The starting design is a nanobody modelled against a BamE domain-containing outer membrane protein assembly factor from Pseudomonas.

Target: MYKKTLAVVALAAVAAGCSSVKENVDTAKDRIEYREQPLVRDVKTGMTKEQVLQIGGTPSTQYTRKVKPGSCNNYVLNRDGKEQVFSVGFDSAGRVDSKGFETCESADHY

Starting nanobody: QVQLQESGGGLVQAGGSLRLSCAASGSISSIELMDWDRQAPGKQRELVATILSNGIAFYADSVKGRFTISRDNAKNTVYLQMNSLKPEDTAVYYCNAEEQRGRIFVLDYWGQGTQVTVSS

Structure prediction before any mutation:
Amino acid sequence: MYKKTLAVVALAAVAAGCSSVKENVDTAKDRIEYREQPLVRDVKTGMTKEQVLQIGGTPSTQYTRKVKPGSCNNYVLNRDGKEQVFSVGFDSAGRVDSKGFETCESADHY
Amino acid sequence: QVQLQESGGGLVQAGGSLRLSCAASGSISSIELMDWDRQAPGKQRELVATILSNGIAFYADSVKGRFTISRDNAKNTVYLQMNSLKPEDTAVYYCNAEEQRGRIFVLDYWGQGTQVTVSS
Repeated sequence: MYKKTLAVVALAAVAAGCSSVKENVDTAKDRIEYREQPLVRDVKTGMTKEQVLQIGGTPSTQYTRKVKPGSCNNYVLNRDGKEQVFSVGFDSAGRVDSKGFETCESADHY
Repeated sequence: QVQLQESGGGLVQAGGSLRLSCAASGSISSIELMDWDRQAPGKQRELVATILSNGIAFYADSVKGRFTISRDNAKNTVYLQMNSLKPEDTAVYYCNAEEQRGRIFVLDYWGQGTQVTVSS
């Protein structure tokens, strides 16, 4: 009988498909919420590390990529006391190849 | 590669409406997030609306309730319906597309912009 409360497990299995939609919805919300943050607003593909430093200042940590080539900066954005992880990735030539609402470690995959 | 071209801008009186269009040269059905941004003279560019491939949309507070973003993937077009326009909405409006992997954006495409001028 207590295995019938496995409805929670069934909900977890359904969540796998819903997590893709939820992830995209959350990403869109974060883009709007953090839209005025310089790193979110101004960082573009192809920028140099020096340009990114001018936009966002010193990163929280710097990460040497292990799966993809290059490096990545971790940042913590703050808006009204809320903290949000953000990262900016760089290719082997030191040019921005990505940015987003994940840690460098989580984003280091093809 | 996607190329974007905005149209539909112009001069309109306060309280009026405009509908912007963004035509894409390639299919946008694989692009998860499409945006409208604007930049007024002397101001920073700001994101005003974003839309997912499934049609779910989010808005900056300054335009919420007045602007509606929509997309027609079959026509490779994104729209911005702007109602109850104010002089503060005067800006160049840009369409852009974001290629992403999860929560990470790897490429962005921008249009050339279309001018919207709202007179008092």

Numbering is sequential along each chain, not an antibody scheme. Target residues are labelled as such, and all others belong to the nanobody. Structures and effects on binding are computed estimates, and none has been measured.

The nanobody lies across a target helix, with L47, T50, L52 and F58 against the stretch from target N24 to I32, and with D35 and E98 forming salt bridges to target R31. CDR3 runs alongside target S98 to E102, where R103 and F105 make backbone hydrogen bonds. This is the initial working design.

## Variant 1: D35E+R103H+F105M

D35 in CDR1 pairs with target R31. In CDR3, R103 bonds to target T27, D30 and F101, while F105 lies among target T27, R31, K99 and F101. The interface after these changes is predicted to be less stable. E35 adds a salt bridge to target R35 and M105 keeps the old contacts, but H103 loses target T27 and D30, plausibly because histidine is shorter and mostly uncharged.

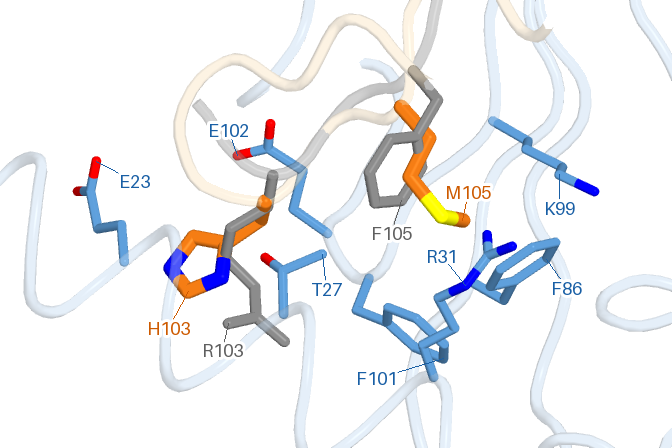
R103H and F105M near target T27, R31 and F101, with old side chains gray, new ones orange and target residues blue. Throughout, dashed lines are the polar contacts of just the one model drawn; the description keeps to bonds found in a majority of the models.

## Variant 2: E32T+I56T+G102D

E32 in CDR1 hydrogen-bonds to target N24, I56 in CDR2 grazes target V25, and G102 in CDR3 brushes target E23 and T27. The modelled interface becomes much weaker. T32 has no lasting contact and T56 remains marginal. D102 brings a negative charge close to target E23 and E102, so repulsion is a likely contributor.

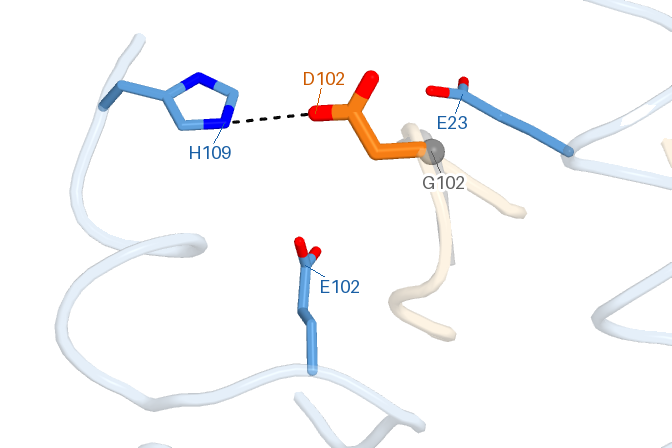
G102D beside target E23 and E102.

## Variant 3: L33D+D108T

L33 in CDR1 lightly meets target T27, A28 and R31, and D108 in CDR3 skims target K44 and T45. The predicted hold is far looser. No reliable bound arrangement emerges, so contacts cannot explain the result, although a partly buried charge at position 33 could be costly.

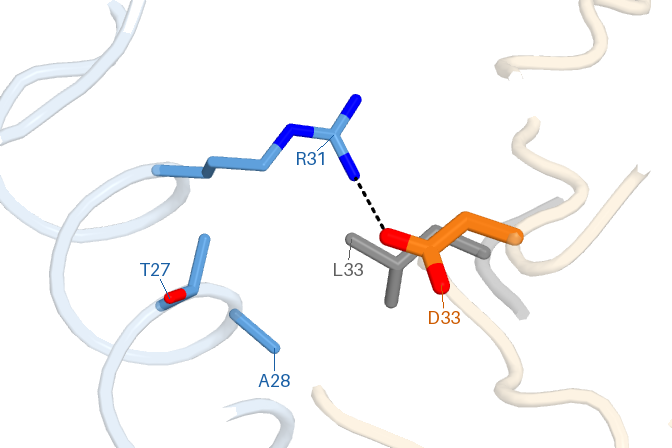
L33D near target T27, A28 and R31.

## Variant 4: R103Q+F105Y

R103 supplies the salt bridge to target D30, and F105 rests between target T27, R31, K99 and F101. This variant is expected to associate much less readily than the working design. Both backbone pairings survive, but Q103 loses its side-chain contacts and Y105 leaves target T27. Neutral glutamine probably cannot stand in for arginine here.

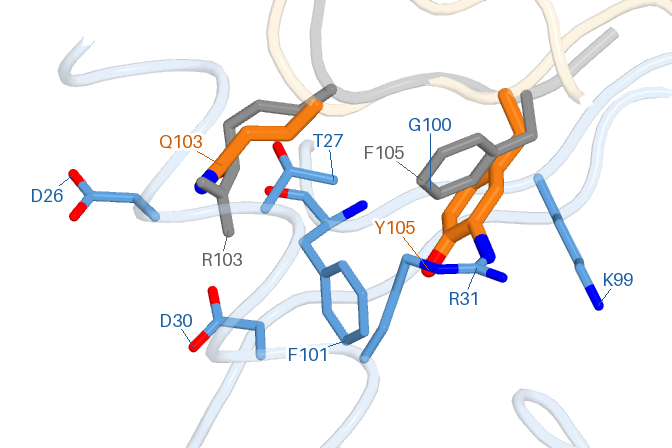
R103Q and F105Y among target T27, D30, R31 and F101.

## Variant 5: F58M+R103H

F58 in CDR2 covers target V25, A28 and K29, while R103 links target T27 and D30 to target F101. The pair of changes is predicted to be strongly unfavorable for binding. M58 retains the same neighbors, whereas H103 merely leans on target E102, without even the backbone pairing. Position 103 is thus the likelier cause.

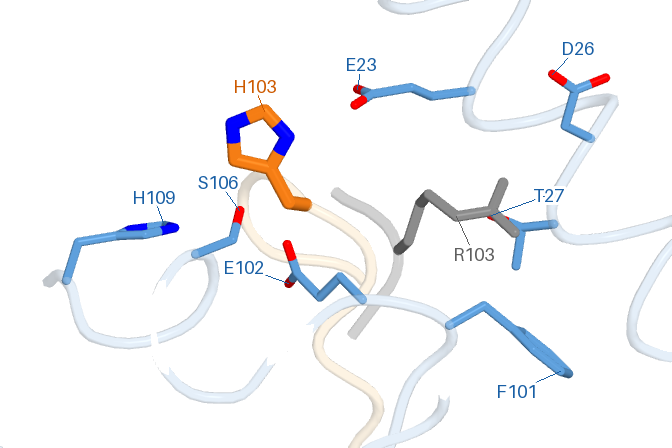
R103H near target T27, F101 and E102.

## Variant 6: E98R+G102L

In CDR3, E98 forms a salt bridge with target R31, and G102 sits at the edge of target E23 and T27. The resulting interface is less stable in the prediction. R98 places a positive charge beside target R31 and K99, presumably turning attraction into repulsion, and L102 makes only glancing contacts.

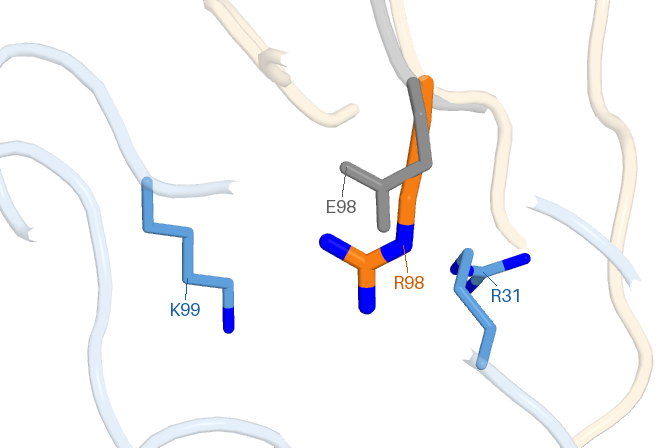
E98R facing target R31 and K99.

## Variant 7: R103L+L107I

R103 makes polar bonds to target T27 and D30, while L107, further along CDR3, only grazes target T45. Under these changes the interface is expected to weaken. I107 stays peripheral. L103 keeps the backbone pairing and lies against target E23 and E102, but its hydrocarbon side chain cannot make arginine's bonds, which probably explains the loss.

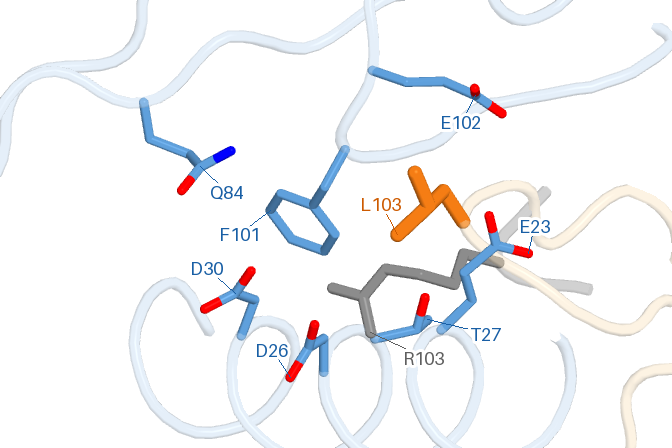
L103 from R103L, among target E23, T27, D30 and E102.

## Variant 8: D35L+R103I+V106A

D35 and R103 pair with target R31 and D30 respectively, and the backbone of V106 in CDR3 bonds to target T45. The computed hold loosens greatly. The variant has no dependable placement, so its contacts are unknown, but removing charged partners on both sides of the interface is a plausible cause.

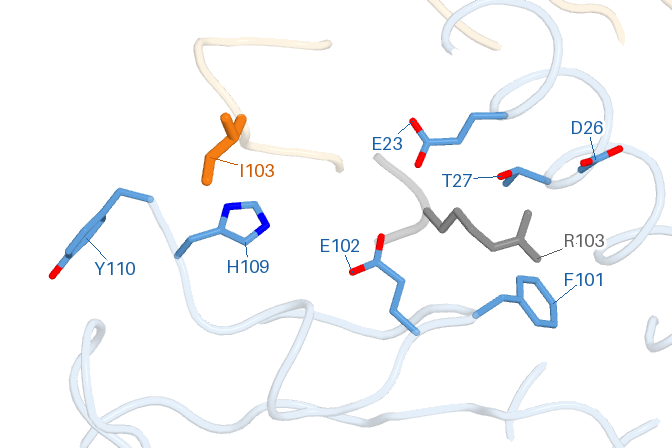
R103I near target E23, T27 and F101, with the variant laid onto the earlier design's pose.

## Variant 9: E32N+E98I

E32 bonds to target N24, and E98 pairs with target R31. The variant is predicted to associate far more readily and becomes the working design. N32 has no persistent contact and I98 only brushes target R31, while hydrogen bonds appear from T50 to target R31 and from D108 to the target T45 backbone. These contacts hardly explain so large a gain. Burying the glutamates may have cost more than their bonds repaid, although charge removal at position 32 did not rescue variant 2.

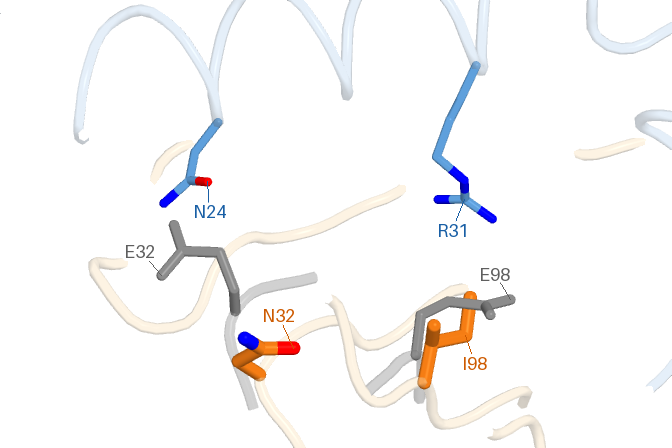
E32N and E98I beside target N24 and R31.

## Variant 10: D35S+T50D

Both D35 and the CDR2 residue T50 engage target R31, by a salt bridge and a hydrogen bond respectively. The changes are predicted to be neutral for binding and are not kept. D50 takes over the salt bridge, and S35 and N96 hydrogen-bond to the same arginine. Its acidic partner can apparently move without penalty.

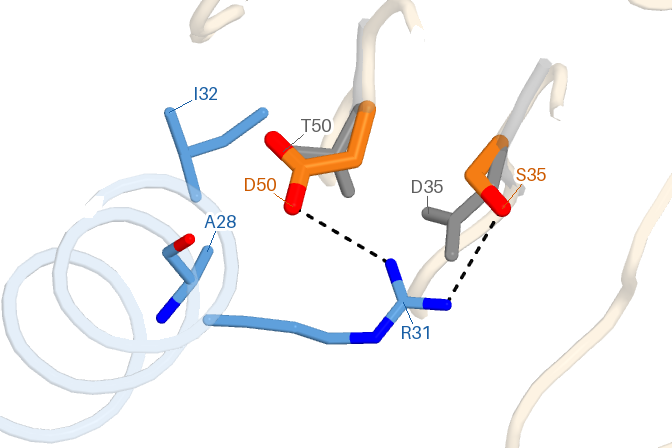
D35S and T50D near target A28, R31 and I32.

## Variant 11: Q100Y+R103V

Q100 in CDR3 hydrogen-bonds to target N24, and R103 still engages target T27, D30 and F101. The modelled interface is much less stable. Y100 preserves its bond, but V103 touches only target E102, and F105 slips off target G100 and F101. Losing the arginine may unseat the neighboring loop, though the tyrosine could contribute.

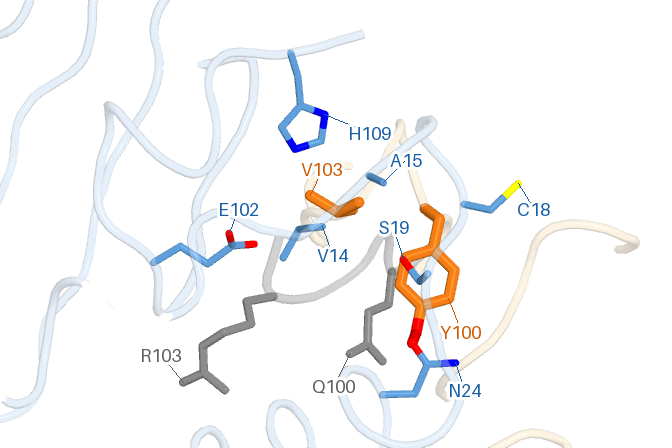
Q100Y and R103V near target N24 and E102, with the old binder laid onto the new pose.

## Variant 12: Q100Y+G102S

Q100 bonds to target N24, and G102 skims target E23, N24 and T27. The interface is predicted to become much weaker. Y100 now lies against target T27 and R31, S102 bonds to target E23, and R103 loses its bond to target T27. A bulky ring, or a side chain in place of flexible glycine, may distort the loop.

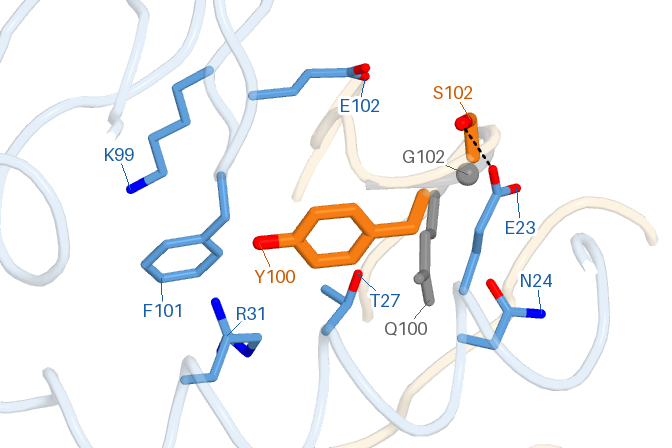
Q100Y and G102S near target E23, N24, T27 and R31.

## Variant 13: I98P+F105I

I98 brushes target R31, while F105 spans target T27, R31 and K99 to F101. The expected hold is neither tighter nor looser, and the working design stands. P98 settles against target R31, and I105 retains only the backbone bond to target K99. The aromatic ring therefore seems dispensable, unless proline compensates for it.

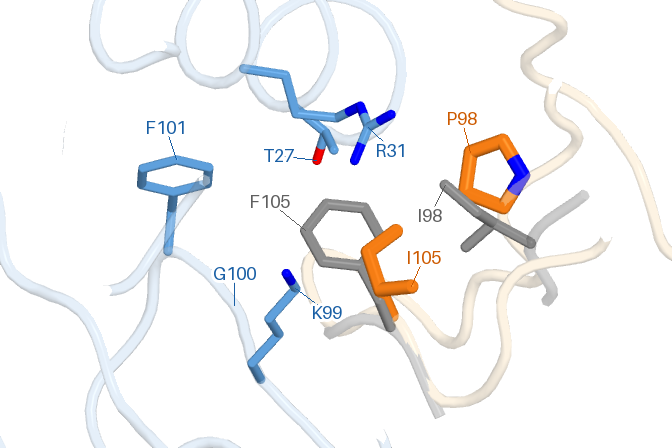
I98P and F105I around target R31 and K99.

## Variant 14: I104M+L107A

I104 in CDR3 lies over target K99, G100, E102 and A107, while the nanobody's L107 grazes target T45. The variant is predicted to associate more readily, and both changes are carried forward. M104 also reaches target S98, and position 107 stays marginal. T50 and L52 meet target A28 and I56 meets target V25, although T50 and D108 lose hydrogen bonds. Flexible methionine may fit the strand better, but its effect is not isolated.

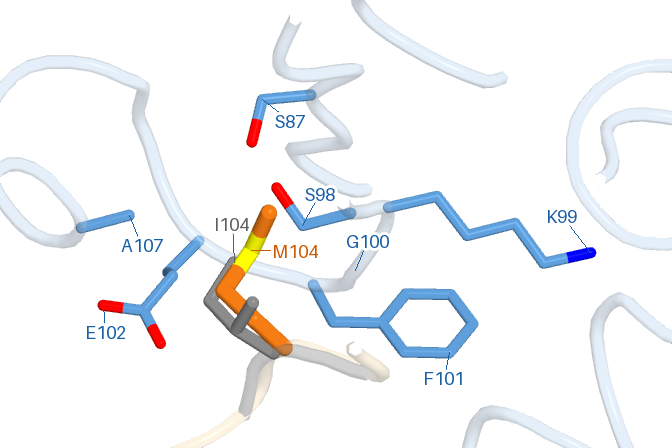
I104M over target S98, K99, G100, E102 and A107.

## Variant 15: S53K+Q100L+F105I

S53 in CDR2 has no lasting contact, Q100 bonds to target N24, and F105 lies between the target's helix and strand. Together the changes are predicted to favor binding, giving a new working design. K53 stays uninvolved, L100 rests on target N24 and T27, and I105 meets target R31 and K99 with its backbone bond intact. Elsewhere, N32 bonds to target S19, G102 pairs with the target C18 backbone, and E46 forms a salt bridge with target R35. Compact aliphatic side chains may let CDR3 settle more closely.

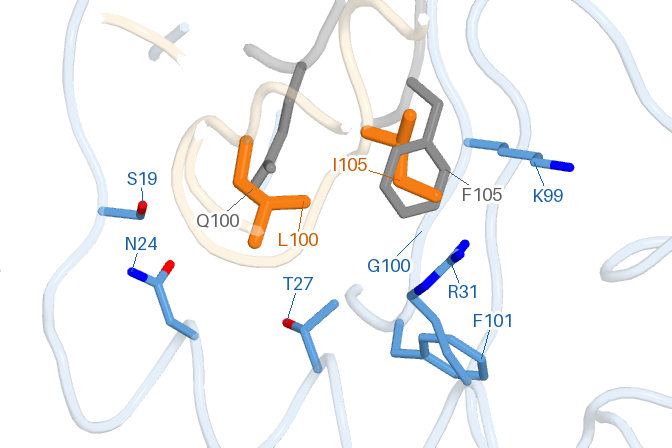
Q100L and F105I near target N24, T27, R31 and K99.

## Variant 16: Y59P+I98L+D108N

Y59 in CDR2 and D108 lightly touch target I32 and T45 respectively, and I98 now rests against target R31. The predicted interface is as stable as before, so the changes are dropped. Each new residue keeps its predecessor's neighbor, suggesting that the peripheral positions are tolerant and that leucine serves much as isoleucine does.

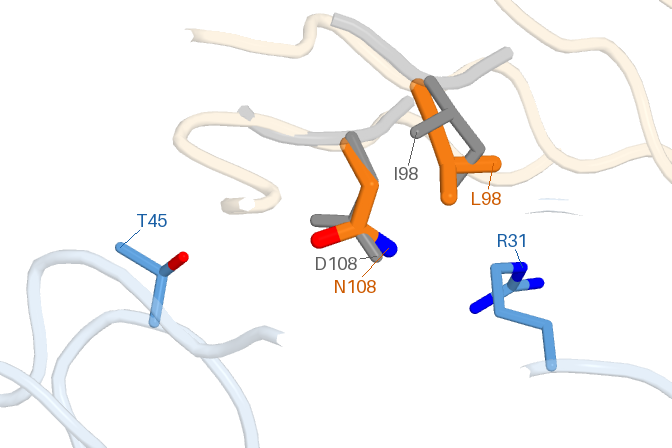
I98L and D108N beside target R31 and T45.

## Variant 17: D35L+F58L+I105V

D35 pairs with target R31, F58 covers target V25, A28 and K29, and I105 contacts target R31 and K99. The computed interface weakens. L35 gives up the salt bridge, L58 reaches only target K29, and V105 keeps just its backbone bond. Reduced packing and the loss of an acid at target R31, unreplaced here unlike in variant 10, may both contribute.

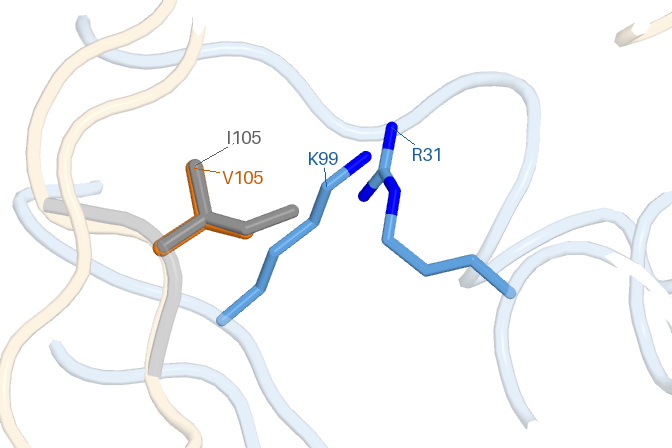
I105V near target R31 and K99.

## Variant 18: L52Y+I56K

In CDR2, L52 lies against target N24 and V25, and I56 grazes target V25. The modelled hold is essentially unchanged, and neither change is kept. Y52 adds contact with target V21 and a hydrogen bond to target N24, while K56 leans on target V25. These gains may be offset as N32 leaves target S19 and both E46 and L47 leave target R35.

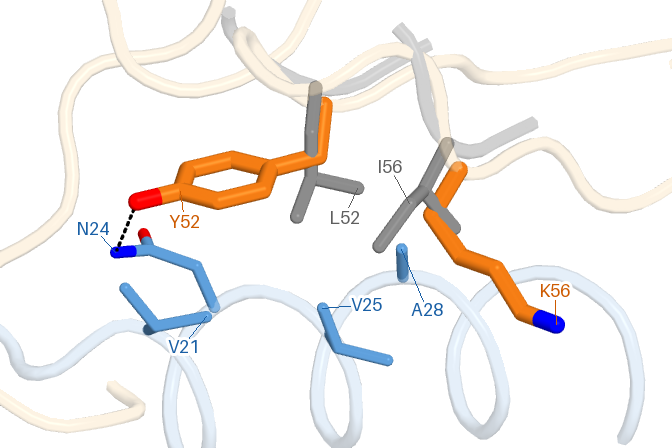
L52Y and I56K along target V21, N24 and V25.

## The resulting design

The best design overall is variant 15, which carries E32N+S53K+E98I+Q100L+I104M+F105I+L107A. Its interface is confidently modelled, and it is predicted to bind far better than the start.

Final sequence: QVQLQESGGGLVQAGGSLRLSCAASGSISSINLMDWDRQAPGKQRELVATILKNGIAFYADSVKGRFTISRDNAKNTVYLQMNSLKPEDTAVYYCNAIELRGRMIVADYWGQGTQVTVSS

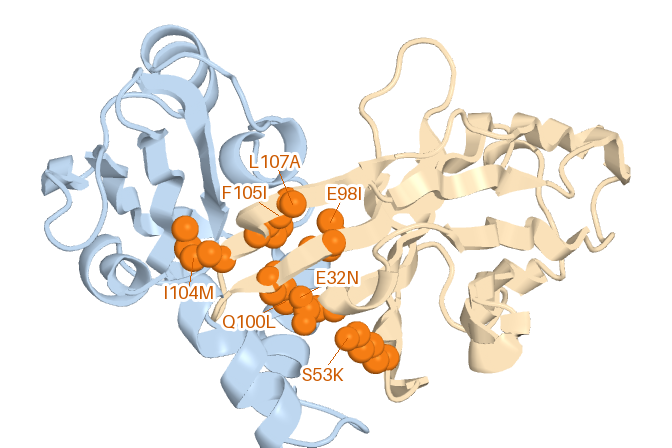
The final complex, with the target pale blue, the nanobody pale orange and side chains that differ from the start as orange spheres.

## What the target wants

Because the changes always came in groups, preferences at single positions remain inferences. The predictions most consistently favor arginine at 103, bonding to target T27 and D30 while its backbone pairs with target F101. Every variant replacing it fares worse, as does every variant replacing G102.

Around this anchor, they favor nonaromatic, hydrophobic side chains in CDR3: isoleucine or leucine at 98, leucine at 100, methionine at 104 over the target strand, and isoleucine at 105 with its backbone bonded to target K99. On the helix, they favor an acid at 35 or 50 for target R31, neutral asparagine at 32, and retention of L47 and F58 as nonpolar cover, with leucine or tyrosine at 52.

The predictions argue against positive charge at 98 beside target R31 and K99, negative charge at 102 beside target E23 and E102, and, less clearly, aspartate at 33 or tyrosine at 100. Added contacts alone are a poor guide, since the largest predicted gain comes with the loss of a salt bridge.